Mutating a nanobody against a DUF4258 domain-containing protein

The target is a bacterial DUF4258 domain-containing protein: MRHILDAVRRAASTKLLFLPHAIRQMARPATMISAREVERAVAEGQIIEDYPEDVRGPSCLMLGSGEGRPIHVVCSPKDEYLAIITAYVPDPSQWSPDFRRRVP

The starting nanobody, numbered sequentially along its chain, is: QVQLQESGGGLVQPGGSLRLSCAASGFTFDDYDDSWVRQAPGEGREWVSDIDEDGILTYYADSVKGRFTIARDNVKNTLYLLMDSLKSDDTAVYYCARTVYPDRRQPITHYWGQGTQVTVSS

Predicted complex (target, then binder):
Amino acid sequence: MRHILDAVRRAASTKLLFLPHAIRQMARPATMISAREVERAVAEGQIIEDYPEDVRGPSCLMLGSGEGRPIHVVCSPKDEYLAIITAYVPDPSQWSPDFRRRVP
Amino acid sequence: QVQLQESGGGLVQPGGSLRLSCAASGFTFDDYDDSWVRQAPGEGREWVSDIDEDGILTYYADSVKGRFTIARDNVKNTLYLLMDSLKSDDTAVYYCARTVYPDRRQPITHYWGQGTQVTVSS
């Protein structure tokens, strides 16, 4: 987690690249997640899961705060940008009250 | 039962072309992205290209941009990688992979094919 967090922070400071699924999820009318909310989440948020075997290269799930709500961002750091794979408002029925652990 | 199966690999000379195919079966999700990933001998995996489920949004690694084209045929449920101007550095096992989003608000599941060998040698 520490190693990928440093890479995430460096990549995020350069550029965010939103992948197709992230764009679709952020634009959903019920949640409407802005690019600025994602930027803040990856710059200031916490890594809560690590995906070293992601098809797009090592990636992680980050927990951040949006406009008065938690947001989850899945991202993969690259040399010149941070790839935003998906972003969403986590379902409280599927996550612990702090949104850091999956409910079985 | 979900399955991805690559085909179309082989031996080709530098400057040559190949078309890889990836047949998908058993998937019931309607929210996914498809990828090509390659692994050269003794190297880690390299993300080569991505395409969305509609075939509209694509991504290419800098190492292949302008030479490779990702495409899909949703009638045949088949993903393609058209490889032109092949170089020795393109020698690798090529895998197709599918990232599915089973709940649009949940983290993702990945499926991998078995791989197909591409060898670029004079």
């Amino acid at each position: 987690m520490r190693h990928i967090l440093d890479a995430v922070r460096r990549a995020a400071s350069t550029k965010l690249l939103f992948l197709p699924h992230a764009i679709r999820q952020m634009a959903r009318p019920a949640t409407m997640i802005s690019a600025r909310e994602v930027e803040r989440a990856v710059a200031e948020g916490q890594i809560i899961e690590d995906y070293p075997e992601d098809v797009r290269g090592p990636s992680c799930l980050m927990l951040g705060s949006g406009e008065g709500r938690p947001i989850h961002v899945v991202c993969s750091p690259k040399d010149e940008y941070l790839a935003i794979i998906t972003a969403y408002v986590p379902d409280p029925s599927q996550w612990s009250p702090d949104f850091r652990r999956r409910v079985p | 039962q979900v399955q991805l199966q690559e085909s179309g690999g082989g031996l080709v000379q530098p400057g040559g072309s190949l078309r890889l195919s990836c047949a998908a079966s058993g998937f019931t999700f309607d929210d996914y992205d498809d990828s090509w990933v390659r692994q050269a001998p003794g190297e880690g995996r390299e993300w080569v290209s991505d395409i969305d489920e509609d075939g509209i949004l694509t991504y290419y690694a800098d190492s292949v941009k302008g030479r490779f084209t990702i495409a899909r045929d949703n009638v045949k449920n088949t993903l393609y990688l058209l490889m032109d101007s092949l170089k020795s550095d393109d020698t690798a096992v090529y895998y197709c992979a599918r990232t599915v989003y089973p709940d649009r608000r949940q983290p993702i599941t990945h499926y991998w094919g078995q791989g197909t060998q591409v060898t670029v040698s004079s």

All structures and changes in binding here come from prediction, not measurement.

Q: Would ordering Y101R give me a better binder than I have now?

A: No, a worse one is predicted. The binder's Tyr101, in CDR3, rests against the target's His21, while the arginine design has no reliable pose. A flexible, charged chain probably replaces that ring poorly.

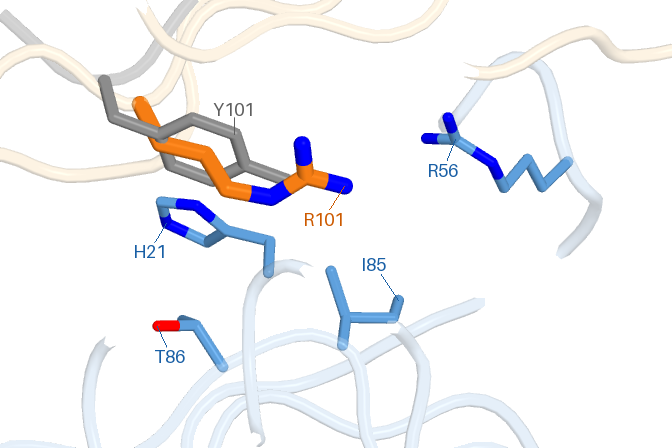
Y101R near the target's His21, Ile85 and Thr86, with the old side chain gray, the new one orange and target residues blue. Only one of the repeated predictions is pictured each time, with dashes for its possible hydrogen bonds; only those that persist from model to model count as bonds in the text.

Q: Should I expect H110R to boost binding?

A: No, expect a decline. His110 in CDR3 hydrogen-bonds to the target's Asp54 and touches its Val55. Arginine cannot be placed with confidence and may be too long, despite its complementary charge.

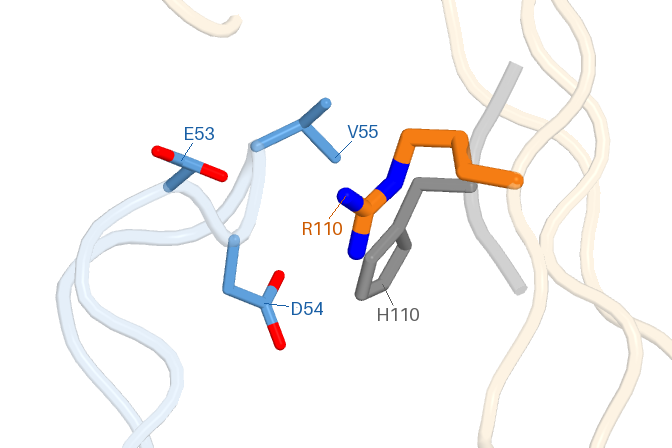
H110R beside the target's Glu53, Asp54 and Val55.

Q: Does Y32M/T99P/R104K push affinity up or down?

A: Down, as modelled, with no dependable pose. In the baseline, CDR1's Tyr32 grazes the target's Arg24, while CDR3's Thr99 hydrogen-bonds to target Arg56 and its Arg104 lies near target Arg28. Proline cannot donate a hydrogen bond, but any of the three mutations could be responsible.

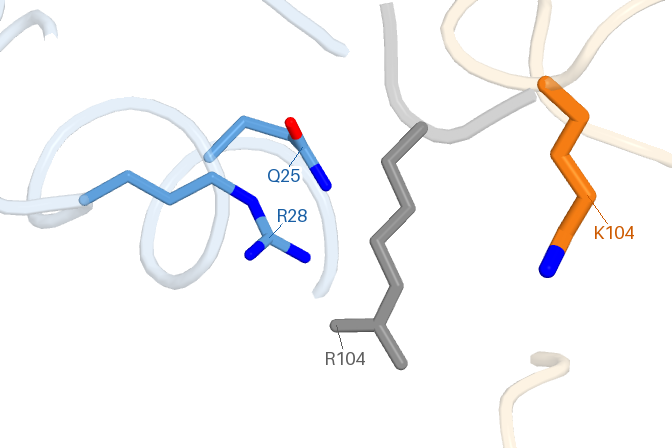
R104K, laid onto the earlier pose, near the target's Gln25 and Arg28.

Q: How would you characterise the impact of D33E/Y101T/Q106M on the bound state?

A: It is predicted to be destabilised. The mutations put at risk a CDR1 salt bridge to the target's Arg56, packing on its His21 and a hydrogen bond to its Gln94, respectively. The new pose is too uncertain to show which matters.

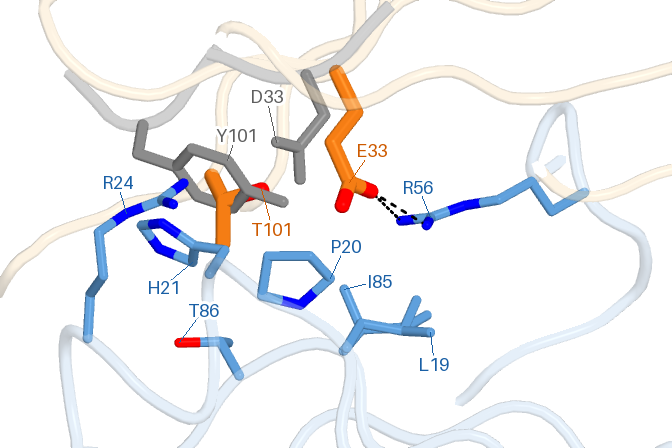
Y101T and D33E near the target's His21, Arg24 and Arg56.

Q: Is R104H/Q106N a help, a hindrance, or neither for binding?

A: Neither, really, by prediction. In CDR3, His104 turns a like-charge encounter with the target's Arg28 into a hydrogen bond, but Asn106 gives up the bond to target Gln94. Contacts with the target's Leu19 and Tyr81 also go, so gains and losses may cancel. The baseline stays.

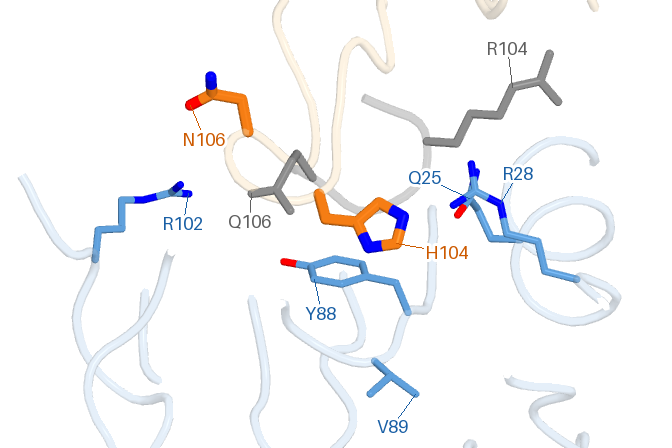
R104H/Q106N near the target's Arg28 and Arg102, with the old binder laid onto the new pose.

Q: Would Y59R give me a better binder?

A: No, a worse one is expected. Tyr59 in CDR2 hydrogen-bonds to the target's Tyr81, and arginine yields no trustworthy pose, suggesting that the ring or its hydroxyl matters.

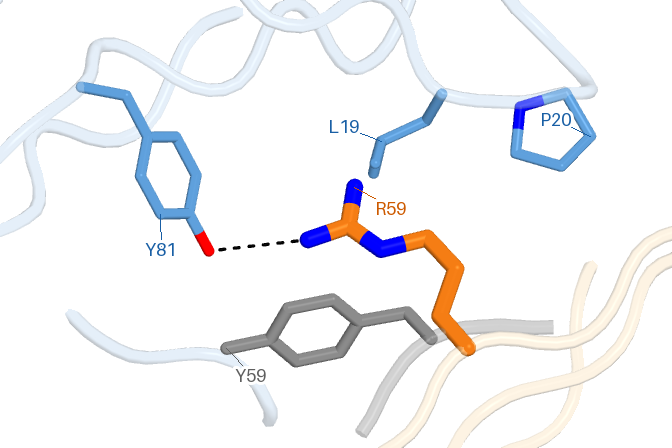
Y59R beside the target's Leu19, Pro20 and Tyr81.

Q: Should I expect P107L/H110N to boost binding?

A: Yes, a boost is predicted, and this becomes the baseline. In CDR3, Leu107 keeps proline's contact with the target's Arg102, and compact Asn110 preserves the hydrogen bond to target Asp54. Elsewhere, the target's Arg56 trades binder Asp33 for Ser35, and binder Tyr59 moves its hydrogen bond to the backbone of target Phe18. The interface seems to resettle, though neither mutation can be credited alone.

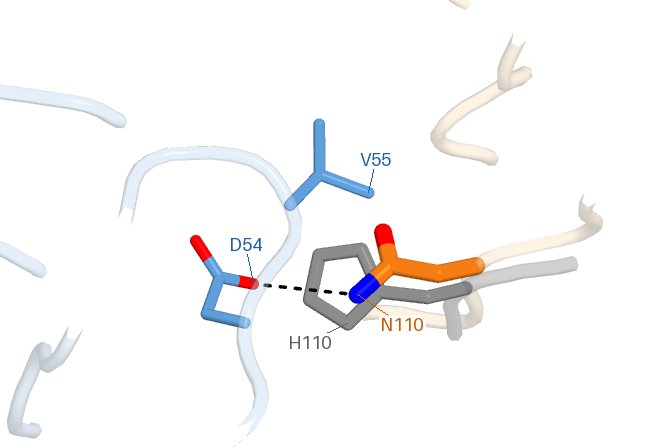
H110N beside the target's Asp54 and Val55.

Q: In your opinion, does D52V push affinity up or down?

A: Sharply down, by prediction. Asp52 in CDR2 lies against the target's Pro20, while valine leaves the pose unresolved. That contact alone does not explain so large a drop.

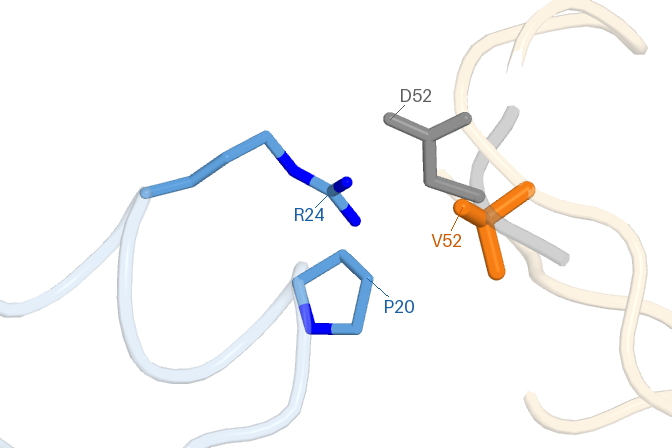
D52V near the target's Pro20 and Arg24.

Q: How does D33F/R104Y affect the bound state?

A: It is greatly destabilised in the model, with no convincing pose. Binder Asp33 now forms a salt bridge with the target's Arg24, which phenylalanine cannot do, and binder Arg104 only brushes target Gln94. The two mutations' effects cannot be separated.

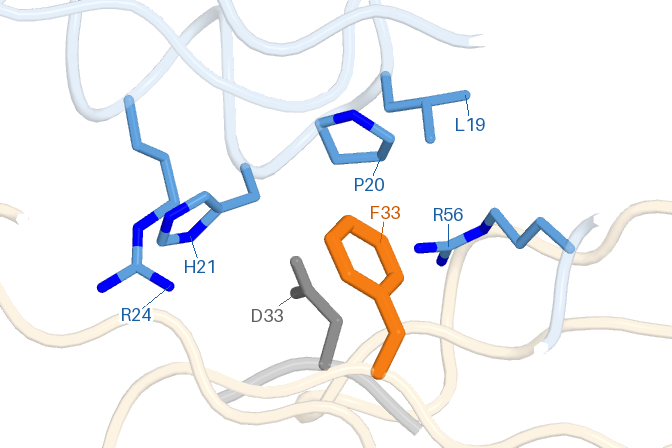
D33F near the target's Pro20, His21 and Arg24.

Q: What is your verdict on Y101F: a help, a hindrance, or neither?

A: A predicted help, and it joins the baseline. The ring still sits against the target's His21, and binder Asp33 gains contact with target Pro20. Only the hydroxyl is removed, so this site seems to prefer a nonpolar ring.

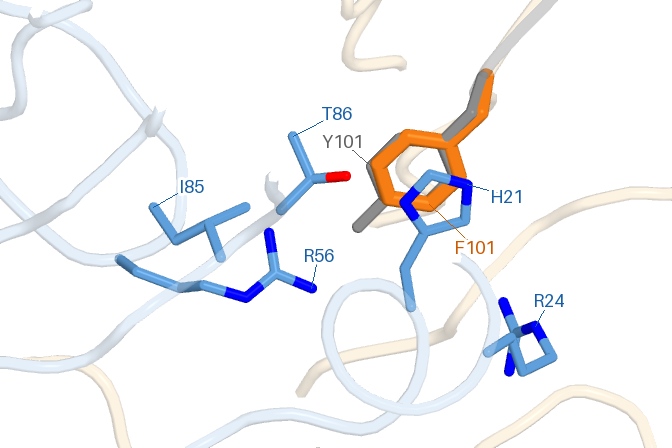
Y101F among the target's His21, Ile85 and Thr86.

Q: Would ordering E53K give me a better binder?

A: No, an equivalent one is predicted. Glu53 in CDR2 has no lasting partner, whereas lysine reaches the target's Arg24. Their like charges may offset the added packing. The baseline is unchanged.

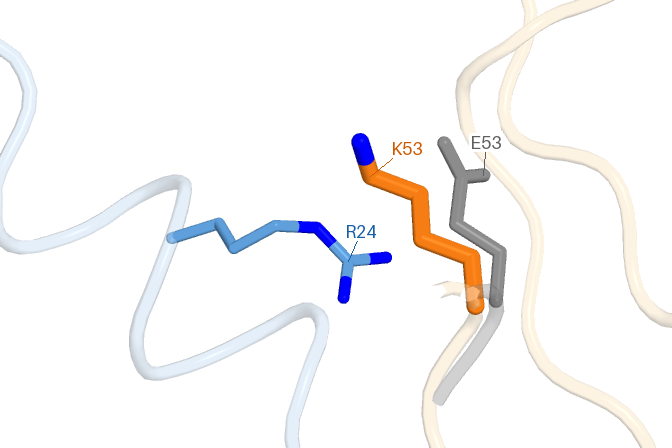
E53K beside the target's Arg24.

Q: Should I expect F101A/L107Q to boost binding?

A: No, expect a steep decline. Binder Ala101 hardly reaches the target's His21, while binder Gln107 does lie against target Arg102. Losing the ring is the likelier cause, though it is not tested alone.

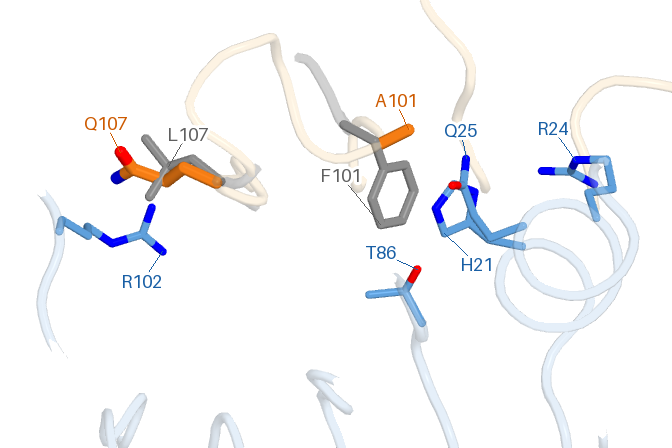
F101A/L107Q near the target's His21, Gln25 and Arg102.

Q: Does D33Y/E53K/L57H move affinity up or down?

A: Up, as computed, and all three mutations enter the baseline. Binder Tyr33 exchanges aspartate's polar contacts with the target's His21 and Arg24 for packing on its hydrophobic Leu19. In CDR2, His57 keeps leucine's contact with target Pro20, and Lys53 sits near the like-charged target Arg24. Binder Asp52 takes over the salt bridge to that arginine, perhaps compensating for hydrogen bonds lost elsewhere.

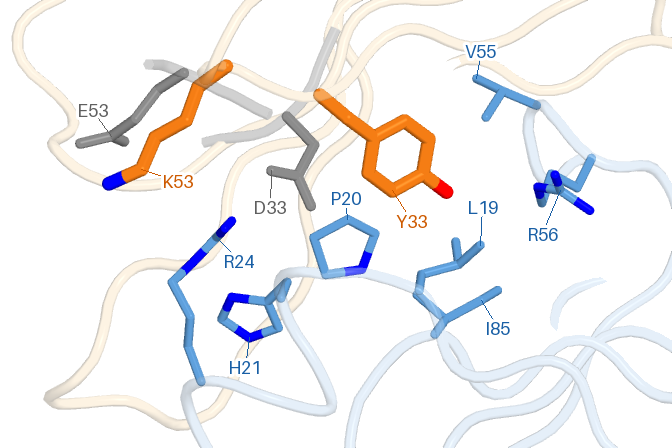
D33Y and E53K near the target's Leu19, His21 and Arg24.

Q: How would you characterise the impact of K53W/R105E/L107I on the bound state?

A: It is predicted to be strongly destabilised. Binder Trp53 leans on the target's Arg24, which loses its salt bridge to binder Asp52. In CDR3, Glu105 only skims target Gln94, as arginine does, and Ile107 loosens the contact with target Arg102. These losses may outweigh new contacts made by binder Tyr33.

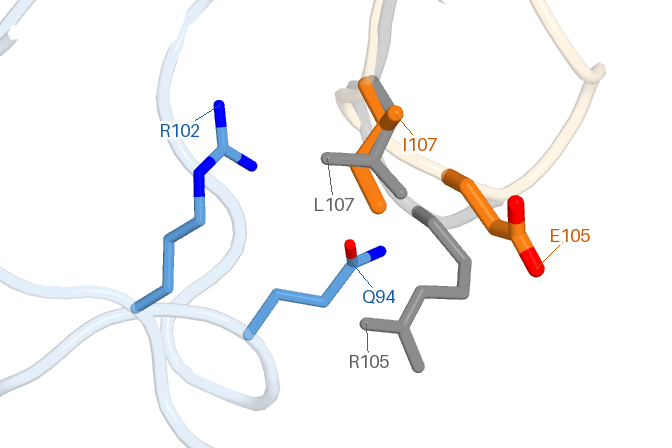
R105E and L107I near the target's Gln94 and Arg102.

Q: Is P102D a help, a hindrance, or neither?

A: A large predicted help, and it is carried forward. Neither residue at this CDR3 position holds a contact with the target, so the effect looks indirect. Removing proline may let the loop adjust: binder Asp103 gains a hydrogen bond to the target's Gln25, while binder Leu107 leaves target Arg102.

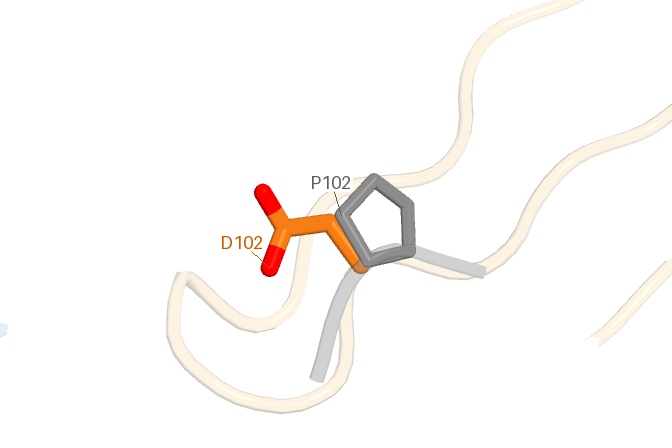
P102D, with no target residue close enough to draw.

Q: Would ordering D52F give me a better binder than I have now?

A: No, a comparable one is expected, so the baseline stands. Phenylalanine keeps the contact with the target's Pro20 and reaches its Leu19, but forfeits the salt bridge to its Arg24. Binder Tyr33 loses its own contact with that leucine, and the exchange appears roughly even.

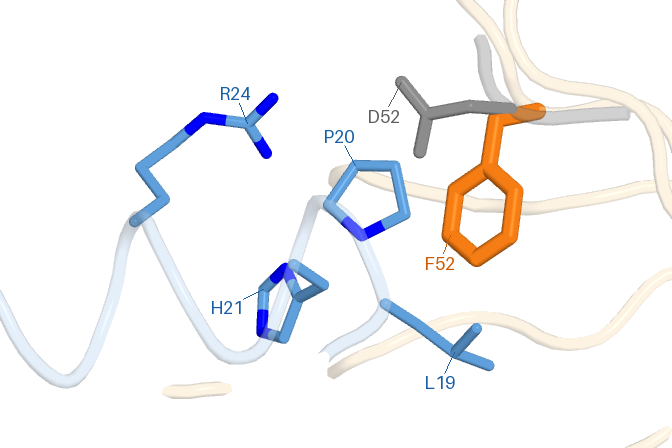
D52F near the target's Leu19, Pro20 and Arg24.

The best design, predicted to bind far better than the start, carries D33Y/E53K/L57H/Y101F/P102D/P107L/H110N: QVQLQESGGGLVQPGGSLRLSCAASGFTFDDYYDSWVRQAPGEGREWVSDIDKDGIHTYYADSVKGRFTIARDNVKNTLYLLMDSLKSDDTAVYYCARTVFDDRRQLITNYWGQGTQVTVSS

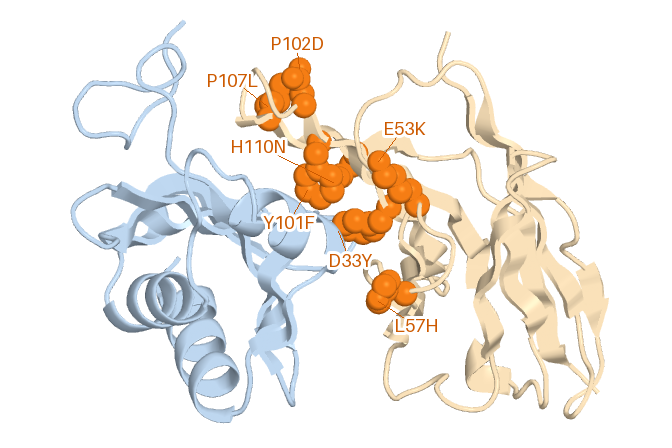
The final complex, with the target pale blue, the binder pale orange and mutated side chains as orange spheres.

The predictions favor rings against the target's Leu17 to His21 stretch, supplied by the binder's Tyr33, His57, Tyr59 and Phe101. Acidic side chains meet the nearby arginines: binder Asp31 and Asp52 pair with target Arg24, and binder Asp50 with target Arg56. The binder's nonpolar Val37, Trp47, Ala97 and Trp112 surround the target's Val55. In CDR3, polar Asp103, Gln106 and Asn110 provide hydrogen bonds, and aspartate is strongly favored over proline at 102.

The predictions argue against arginine at binder positions 59, 101 and 110, and against valine at 52, although phenylalanine is tolerated there on a later baseline. Small side chains at 101 also look unfavorable, though they appear only alongside other mutations.